Engineer: The target is the UPF0735 ACT domain-containing protein HMPREF9161_00380 from Bacillota, or possibly one domain of it.

Its sequence: MGIDMNGVYLVREEILPKSIRKTILAKEMIHRGEVLTVNEAVAKANLSRSAYYKYKDYVFPFFEATRDKIITLSLSIRRQSGVLRDVLGVIAAAEGNVMTVNQGLPMQGTARVDIAVETIYLKGDLQALMDGINRVAGVERLEVIAQS

The starting design, a 94-residue minibinder: MEIFQLDATFEVILDENGRLQLRQVAIVTDEEGNETTLFDIIVPISESQRVRAPSREVTVQLAARNREEAVRQARAFLEELLPRLIEDVVSEIQ

Here is the predicted structure of the unmutated complex.
Amino acid sequence: MGIDMNGVYLVREEILPKSIRKTILAKEMIHRGEVLTVNEAVAKANLSRSAYYKYKDYVFPFFEATRDKIITLSLSIRRQSGVLRDVLGVIAAAEGNVMTVNQGLPMQGTARVDIAVETIYLKGDLQALMDGINRVAGVERLEVIAQS
Amino acid sequence: MEIFQLDATFEVILDENGRLQLRQVAIVTDEEGNETTLFDIIVPISESQRVRAPSREVTVQLAARNREEAVRQARAFLEELLPRLIEDVVSEIQ
């Protein structure tokens, strides 16, 4: 089967199949409040409901991120070389998409780090990711803060 | 001691001809809002590379006696992480 496990690609609009372009159009109408329902959006875009649901979670406008699947991981890390790099490596290996990293000042040898991760293509479940991060030497506390 | 903030952003952009490029920006800001740019460059994304994400942002709080020390801390932090941060946005095919 043609499942591409290597990630997300950027493509120019002019080569997209019409059904995919119409799916993006329908999503934008809903986002901007031009319509209130999927039925209204697909009717205006001349798109079937089945095609909309087939593609909606797989295609996005280039300059807008999907917000429904972003979580924040909050962790405490020791002030030592390589800890954050290794955490980012674990997230990348699980195919989590790191959006932002926010590291605060160290307090008594540890710093709080908040990492916003898009989970649309995450391999395995969230618990598996958290277990992997907890195994990184120097990670002392990890929690999930669900934010949109 | 003063508090400084490092902001690093790696963002995929399109040039006027529709070609993909990676903008890389790192700035250190003091408590008064004065900025020191460590780099602000745009590098073409070649056909041998693949975009993995539209962007990455990193924010780090730094405690330093002065701007020069804060810049040194920021550069050391980036030297450790920069290859990973870039690879998370753009990687080589194969």

Where is the site?

Analyst: Along a target strand and the helix beside it. Binder Glu57, Thr59 and Gln61 pair backbone to backbone with target Met99, Val101 and Gln103, while the binder's helix rests against target Leu84, Arg85 and Leu88. All structures and binding outcomes here are computed predictions, not measurements.

Engineer: The start is our reference until a replacement improves on it. Binder Ser55, on the pairing strand, only grazes target Val98 and Met99. Is predicted binding worse after serine 55 to leucine?

Analyst: No, it is predicted to be far better, and this becomes the reference. Leu55 merely brushes target Met99, while binder Arg84 gains contact with target Gly89. These small changes don't explain so large a gain.

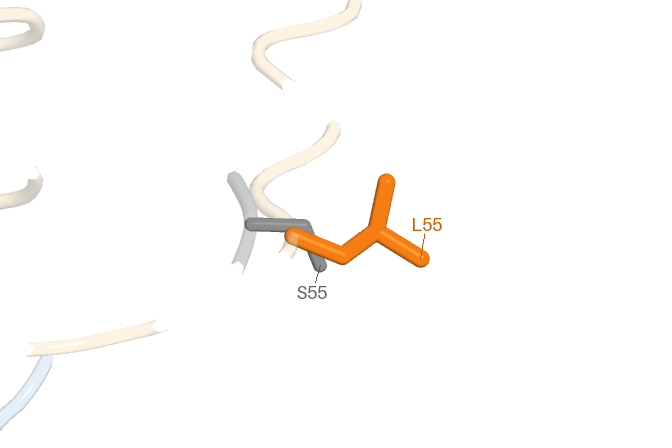
Serine 55 to leucine, with the old side chain gray and the new one orange; target residues, blue in close-ups, are too distant to appear here. Throughout, dashed lines are the polar contacts of just the one model drawn; the text follows the consensus of the predictions, so the two can differ.

Engineer: Binder Gln61 pairs with target Gln103 and lies against Gly104 and Leu105. Explain briefly how glutamine 61 to proline changes binding.

Analyst: It erodes predicted binding severely, and no reliable pose emerges. Proline lacks an amide hydrogen and constrains the backbone, which probably disrupts the strand pairing.

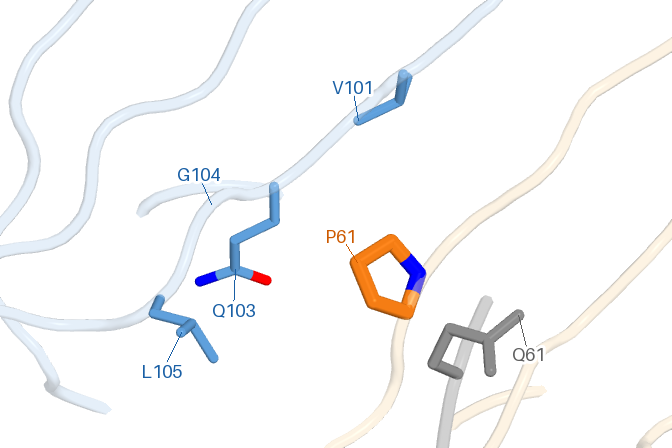
Glutamine 61 to proline, with target Val101, Gln103, Gly104 and Leu105.

Engineer: Binder Val60 rests on target Gln103. How's binding affected by valine 60 to arginine?

Analyst: Very negatively, in the prediction. The binder's placement becomes uncertain, but a long, charged side chain plausibly fits badly where a compact, strand-favoring one sits.

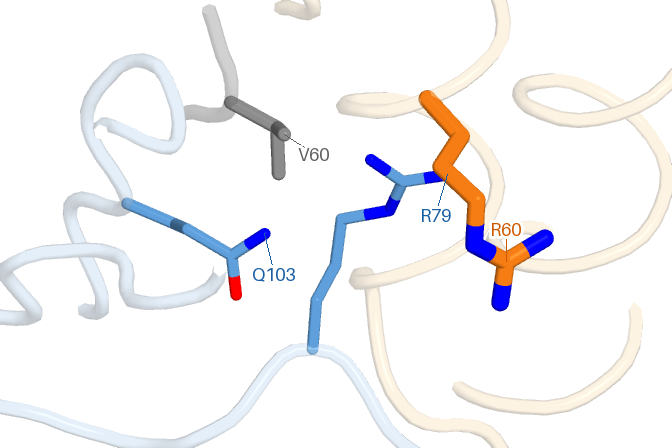
Valine 60 to arginine, overlaid on the earlier pose, with target Arg79 and Gln103.

Engineer: On the binder's helix, Glu80 touches target Ser81 and hydrogen-bonds to the backbone of Gly82. Is the design worse than the reference after glutamate 80 to threonine?

Analyst: Yes, it is predicted to bind far worse, with no dependable pose. Threonine is uncharged and less suited to helices, and it may be unable to keep that hydrogen bond.

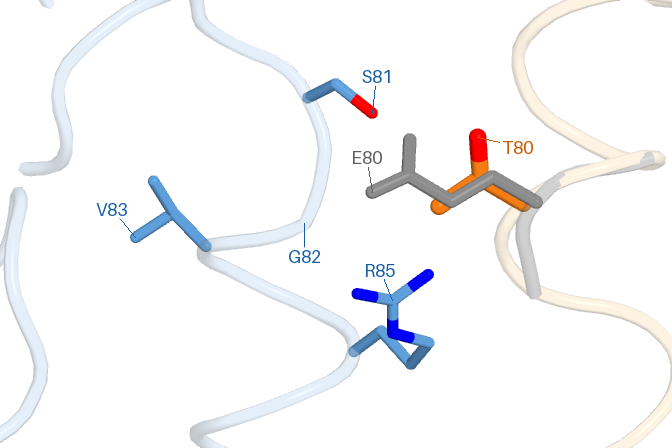
Glutamate 80 to threonine, overlaid on the earlier pose, with target Ser81, Gly82 and Arg85.

Engineer: At that same contact with target Ser81 and Gly82, explain how glutamate 80 to arginine changes binding.

Analyst: It sharply weakens modelled binding. Arg80 only skims target Ser81 and Arg85, and the bond to Gly82 is gone. A positive charge probably suits neither target Arg85 nor the exposed backbone amides where the target's helix begins.

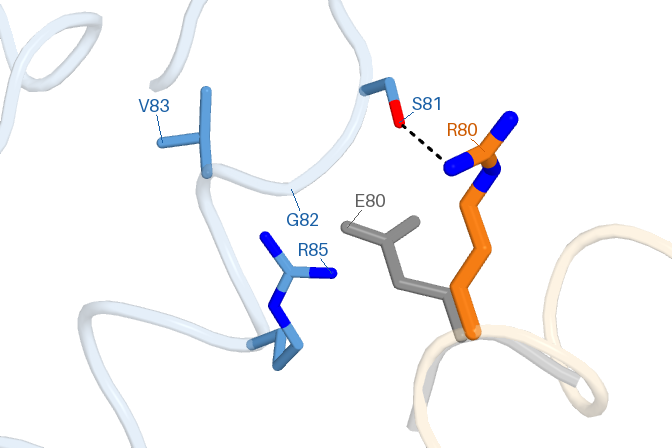
Glutamate 80 to arginine, with target Ser81, Gly82 and Arg85.

Engineer: Binder Thr59 makes backbone hydrogen bonds with target Val101 and Gln103. How's binding affected by threonine 59 to tryptophan?

Analyst: Negatively, as computed. Trp59 keeps the pairing and adds contact with target Thr100 and Asn102, so the contacts alone don't explain the loss. Perhaps the bulky ring sits less comfortably across the paired strands than threonine does.

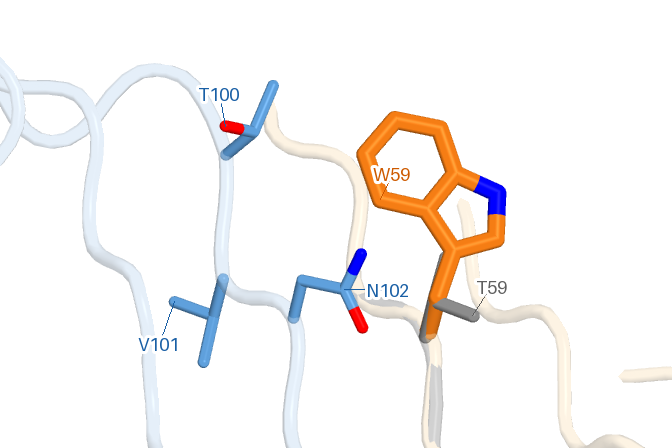
Threonine 59 to tryptophan, with target Thr100, Val101 and Asn102.

Engineer: Back to binder Gln61, beside target Gln103, Gly104 and Leu105. Is this a worse binder after glutamine 61 to histidine?

Analyst: Yes, it is expected to bind far worse, and it cannot be placed with confidence. Histidine retains the backbone amide hydrogen, so its rigid ring may be the difficulty beside this target loop.

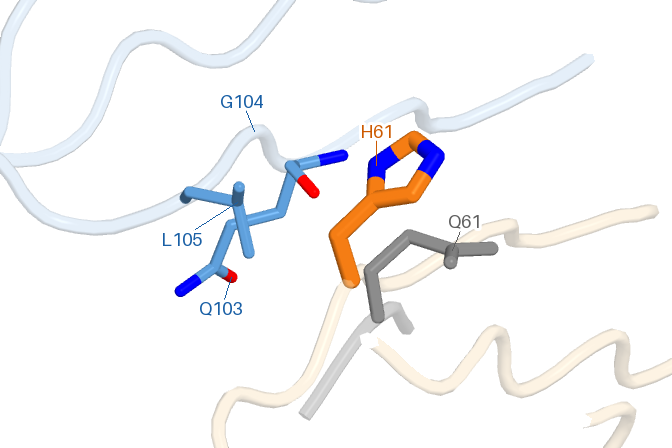
Glutamine 61 to histidine, with target Gln103, Gly104 and Leu105.

Engineer: Asp88, on the binder's helix, scarcely reaches target Leu88 and Ala92. Explain what aspartate 88 to leucine does to binding.

Analyst: It boosts predicted binding, so this step gives the new reference. The binder's leucine settles against target Leu88, Ala92 and Val98, a nonpolar patch that likely prefers a hydrocarbon to a charge.

The pose also shifts. Binder Arg52 bonds to the backbone of target Ala92, and binder Ala53 and Leu55 meet target Asn97 and Val98, respectively. Binder Arg56 lets go of target Val98, and binder Glu57 loses its pairing with target Met99.

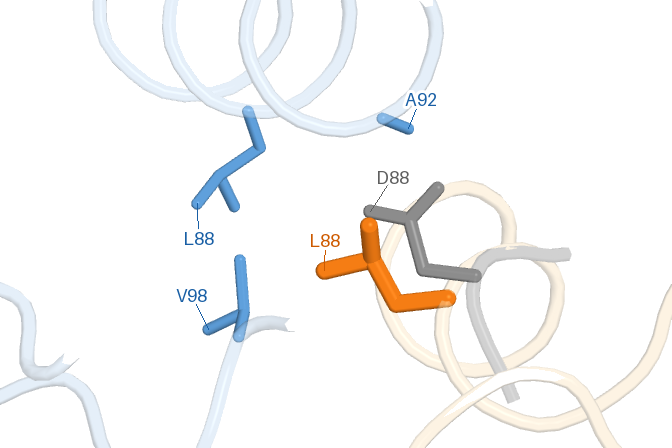
Aspartate 88 to leucine, with target Leu88, Ala92 and Val98.

Engineer: In this reference, binder Gln61 still pairs with target Gln103 and touches Gly104 and Leu105. How's binding affected by glutamine 61 to proline now?

Analyst: Very negatively again, by prediction. Pro61 keeps the loop contacts but loses the backbone bond to target Gln103, supporting the idea that this pairing matters.

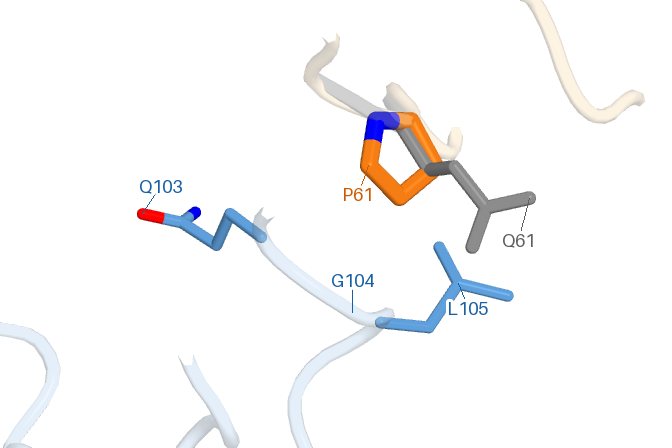
Glutamine 61 to proline, with target Gln103, Gly104 and Leu105.

Engineer: Binder Leu55 now leans on target Val98. Is the design worse after leucine 55 to methionine?

Analyst: Yes, computed binding is far worse. Met55 finds no lasting contact. Binder Arg56 regains target Val98 but loses a backbone bond to Met99, binder Ala53 leaves target Asn97, and binder Thr59 loses a hydrogen bond to target Asn102. Leucine's branched shape may help seat this whole stretch.

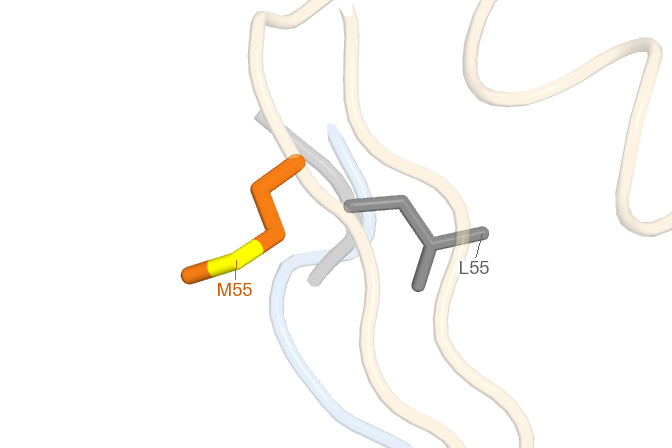
Leucine 55 to methionine, with no target residue near enough to draw.

Engineer: Explain how glutamine 61 to leucine changes binding, where the binder meets target Gln103, Gly104 and Leu105.

Analyst: It erodes predicted binding. Leu61 preserves both the pairing and the loop contacts, though binder Thr59 loses its hydrogen bond to target Asn102. A branched, nonpolar side chain may suit this spot less than a slender, polar one.

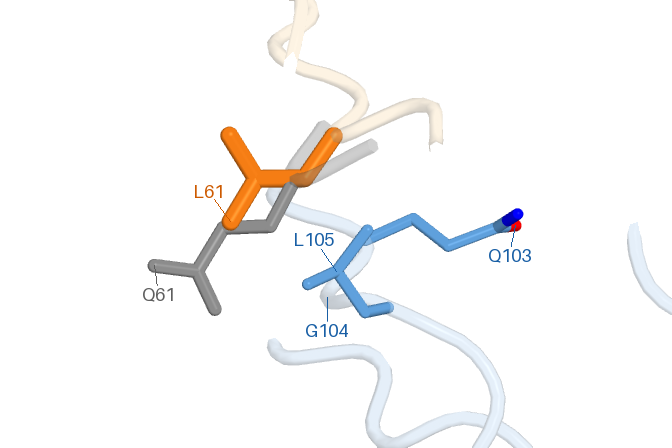
Glutamine 61 to leucine, with target Gln103, Gly104 and Leu105.

Engineer: Arg84, on the binder's helix, lies against target Arg85, Leu88 and Gly89, and hydrogen-bonds to the backbone of that Arg85. How's binding affected by arginine 84 to valine?

Analyst: Positively, in the prediction, and the replacement joins the reference. The pose adjusts, and Val84 touches target Arg85 and Leu88 without the hydrogen bond. Removing a positive charge beside target Arg85 while keeping nonpolar contact probably outweighs that loss.

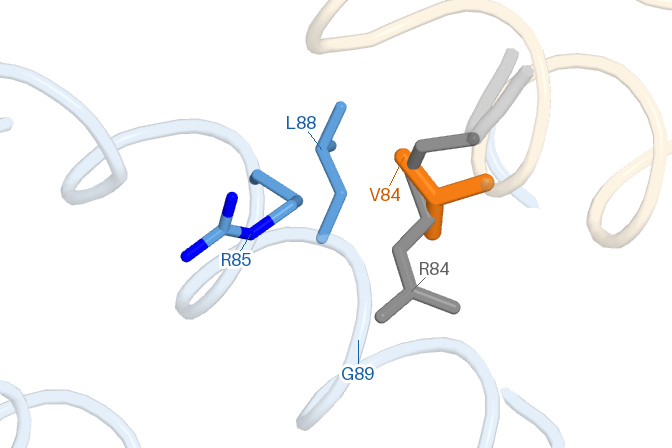
Arginine 84 to valine, with target Arg85, Leu88 and Gly89.

Engineer: Binder Glu57 touches target Thr100 and pairs with Val101. Is binding worse after glutamate 57 to serine?

Analyst: No, it is predicted to be about the same, so the reference stands. Ser57 makes the same contacts, suggesting that the backbone matters more here than the charge.

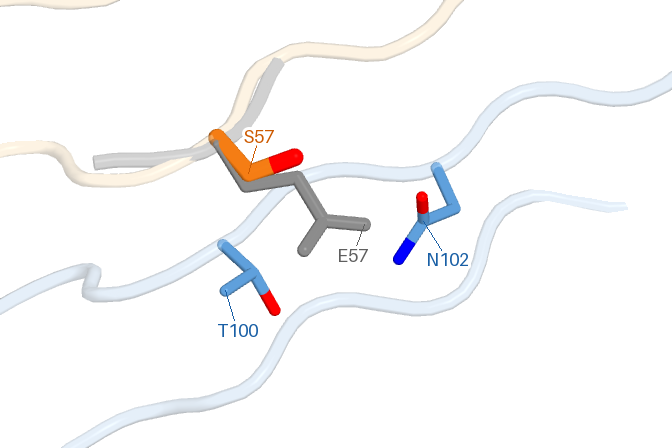
Glutamate 57 to serine, with target Thr100 and Asn102.

Engineer: Binder Arg56 now only brushes target Met99. Explain how arginine 56 to leucine changes binding.

Analyst: It boosts modelled binding and is carried into the reference. Leu56 nestles against target Val98 and Met99. As the pose shifts, binder Glu57 recovers its pairing with target Met99 but leaves Thr100, and binder Ala53 and Leu55 release target Asn97 and Val98. Leucine likely matches these nonpolar neighbors better than arginine does.

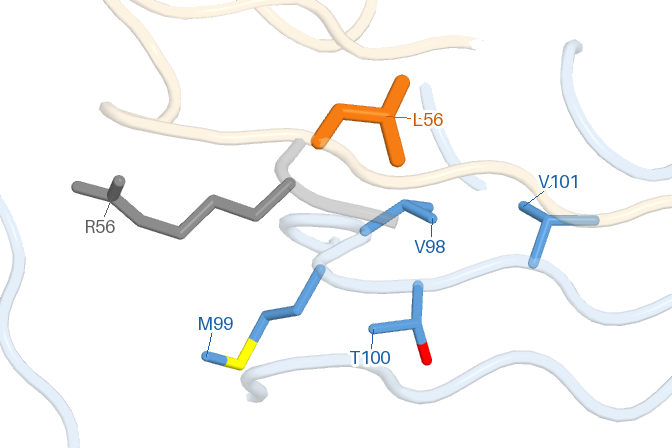
Arginine 56 to leucine, with target Val98, Met99, Thr100 and Val101.

Engineer: Binder Leu20, on another strand, makes no consistent contact with the target. How's binding affected by leucine 20 to phenylalanine?

Analyst: It isn't, really, according to the prediction, and the reference keeps leucine. Phe20 makes no persistent contact either, which is probably why.

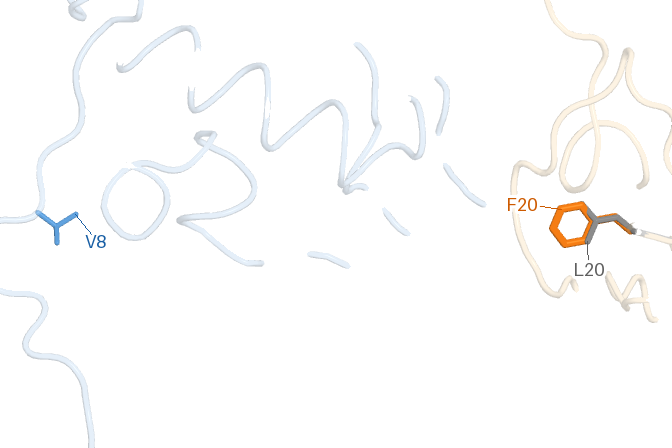
Leucine 20 to phenylalanine, with target Val8.

Engineer: Binder Glu80 now touches target Ser81 and Arg85 and still bonds to the backbone of Gly82. Is the design worse after glutamate 80 to aspartate?

Analyst: No, expected binding is about the same, and glutamate stays. Asp80 keeps the bond to target Gly82 and forms a salt bridge with Arg85. Set beside threonine and arginine, this step suggests that negative charge matters more than exact length.

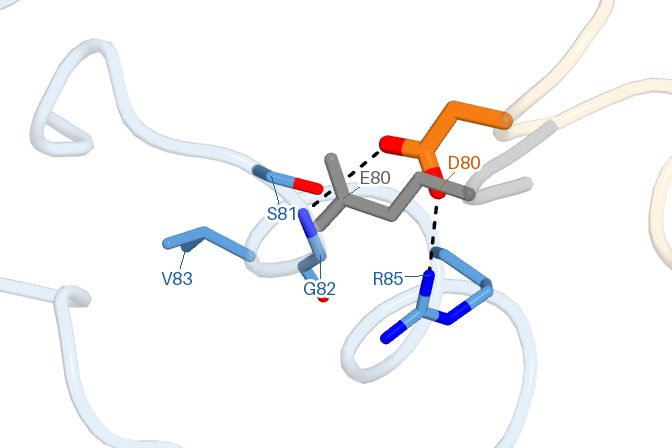
Glutamate 80 to aspartate, with target Ser81, Gly82 and Arg85.

Engineer: Binder Gln61 retains its pairing with target Gln103 and its contact with Gly104 and Leu105. Explain how glutamine 61 to arginine changes binding.

Analyst: It leaves predicted binding as is, and the reference is unchanged. Arg61 keeps all those contacts. Like glutamine, it has a flexible stem and a polar tip, which may be what proline, histidine and leucine lack, although those comparisons use earlier references.

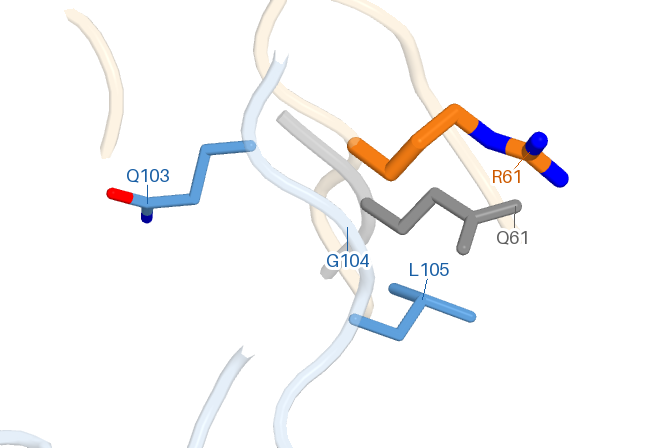
Glutamine 61 to arginine, with target Gln103, Gly104 and Leu105.

Engineer: Which design ranks highest overall?

Analyst: The one combining serine 55 to leucine, aspartate 88 to leucine, arginine 84 to valine and arginine 56 to leucine. It is predicted to bind far better than the start, and its interface is modelled with confidence.

Its sequence: MEIFQLDATFEVILDENGRLQLRQVAIVTDEEGNETTLFDIIVPISESQRVRAPLLEVTVQLAARNREEAVRQARAFLEELLPVLIELVVSEIQ

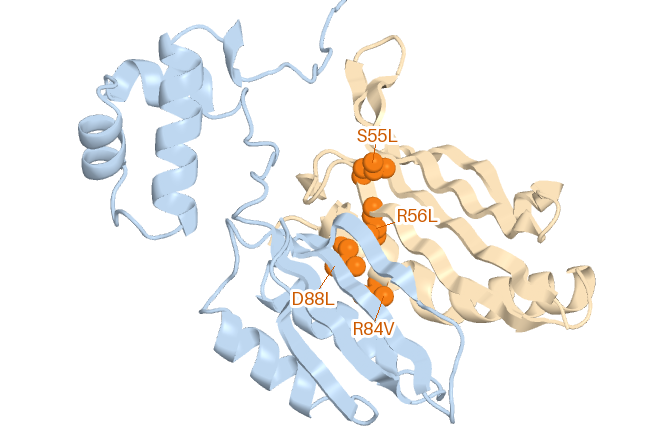
The whole final complex, with the target pale blue, the binder pale orange and the side chains that differ from the start as orange spheres.

Engineer: So what does this target want from a binder?

Analyst: The predictions favor a strand that pairs with target Met99, Val101 and Gln103 through binder positions 57, 59 and 61. Position 57 accepts glutamate or serine, 59 and 60 do well with compact threonine and valine, and 61 prefers a flexible, polar side chain such as glutamine or arginine. Leucine is favored at 56, against target Val98 and Met99, and at 55, for less clear reasons.

On the binder's helix, they favor an acid at 80, by target Gly82 and Arg85, and nonpolar side chains at 84 and 88, covering target Leu88, Ala92 and Val98. Binder Phe77 and Leu81 also cover target Leu84, and binder Arg50 and Arg52 form salt bridges with target Glu95, though no step tests these.

They disfavor proline, histidine or leucine at binder position 61, arginine at 60, tryptophan at 59, methionine at 55 and loss of the negative charge at 80.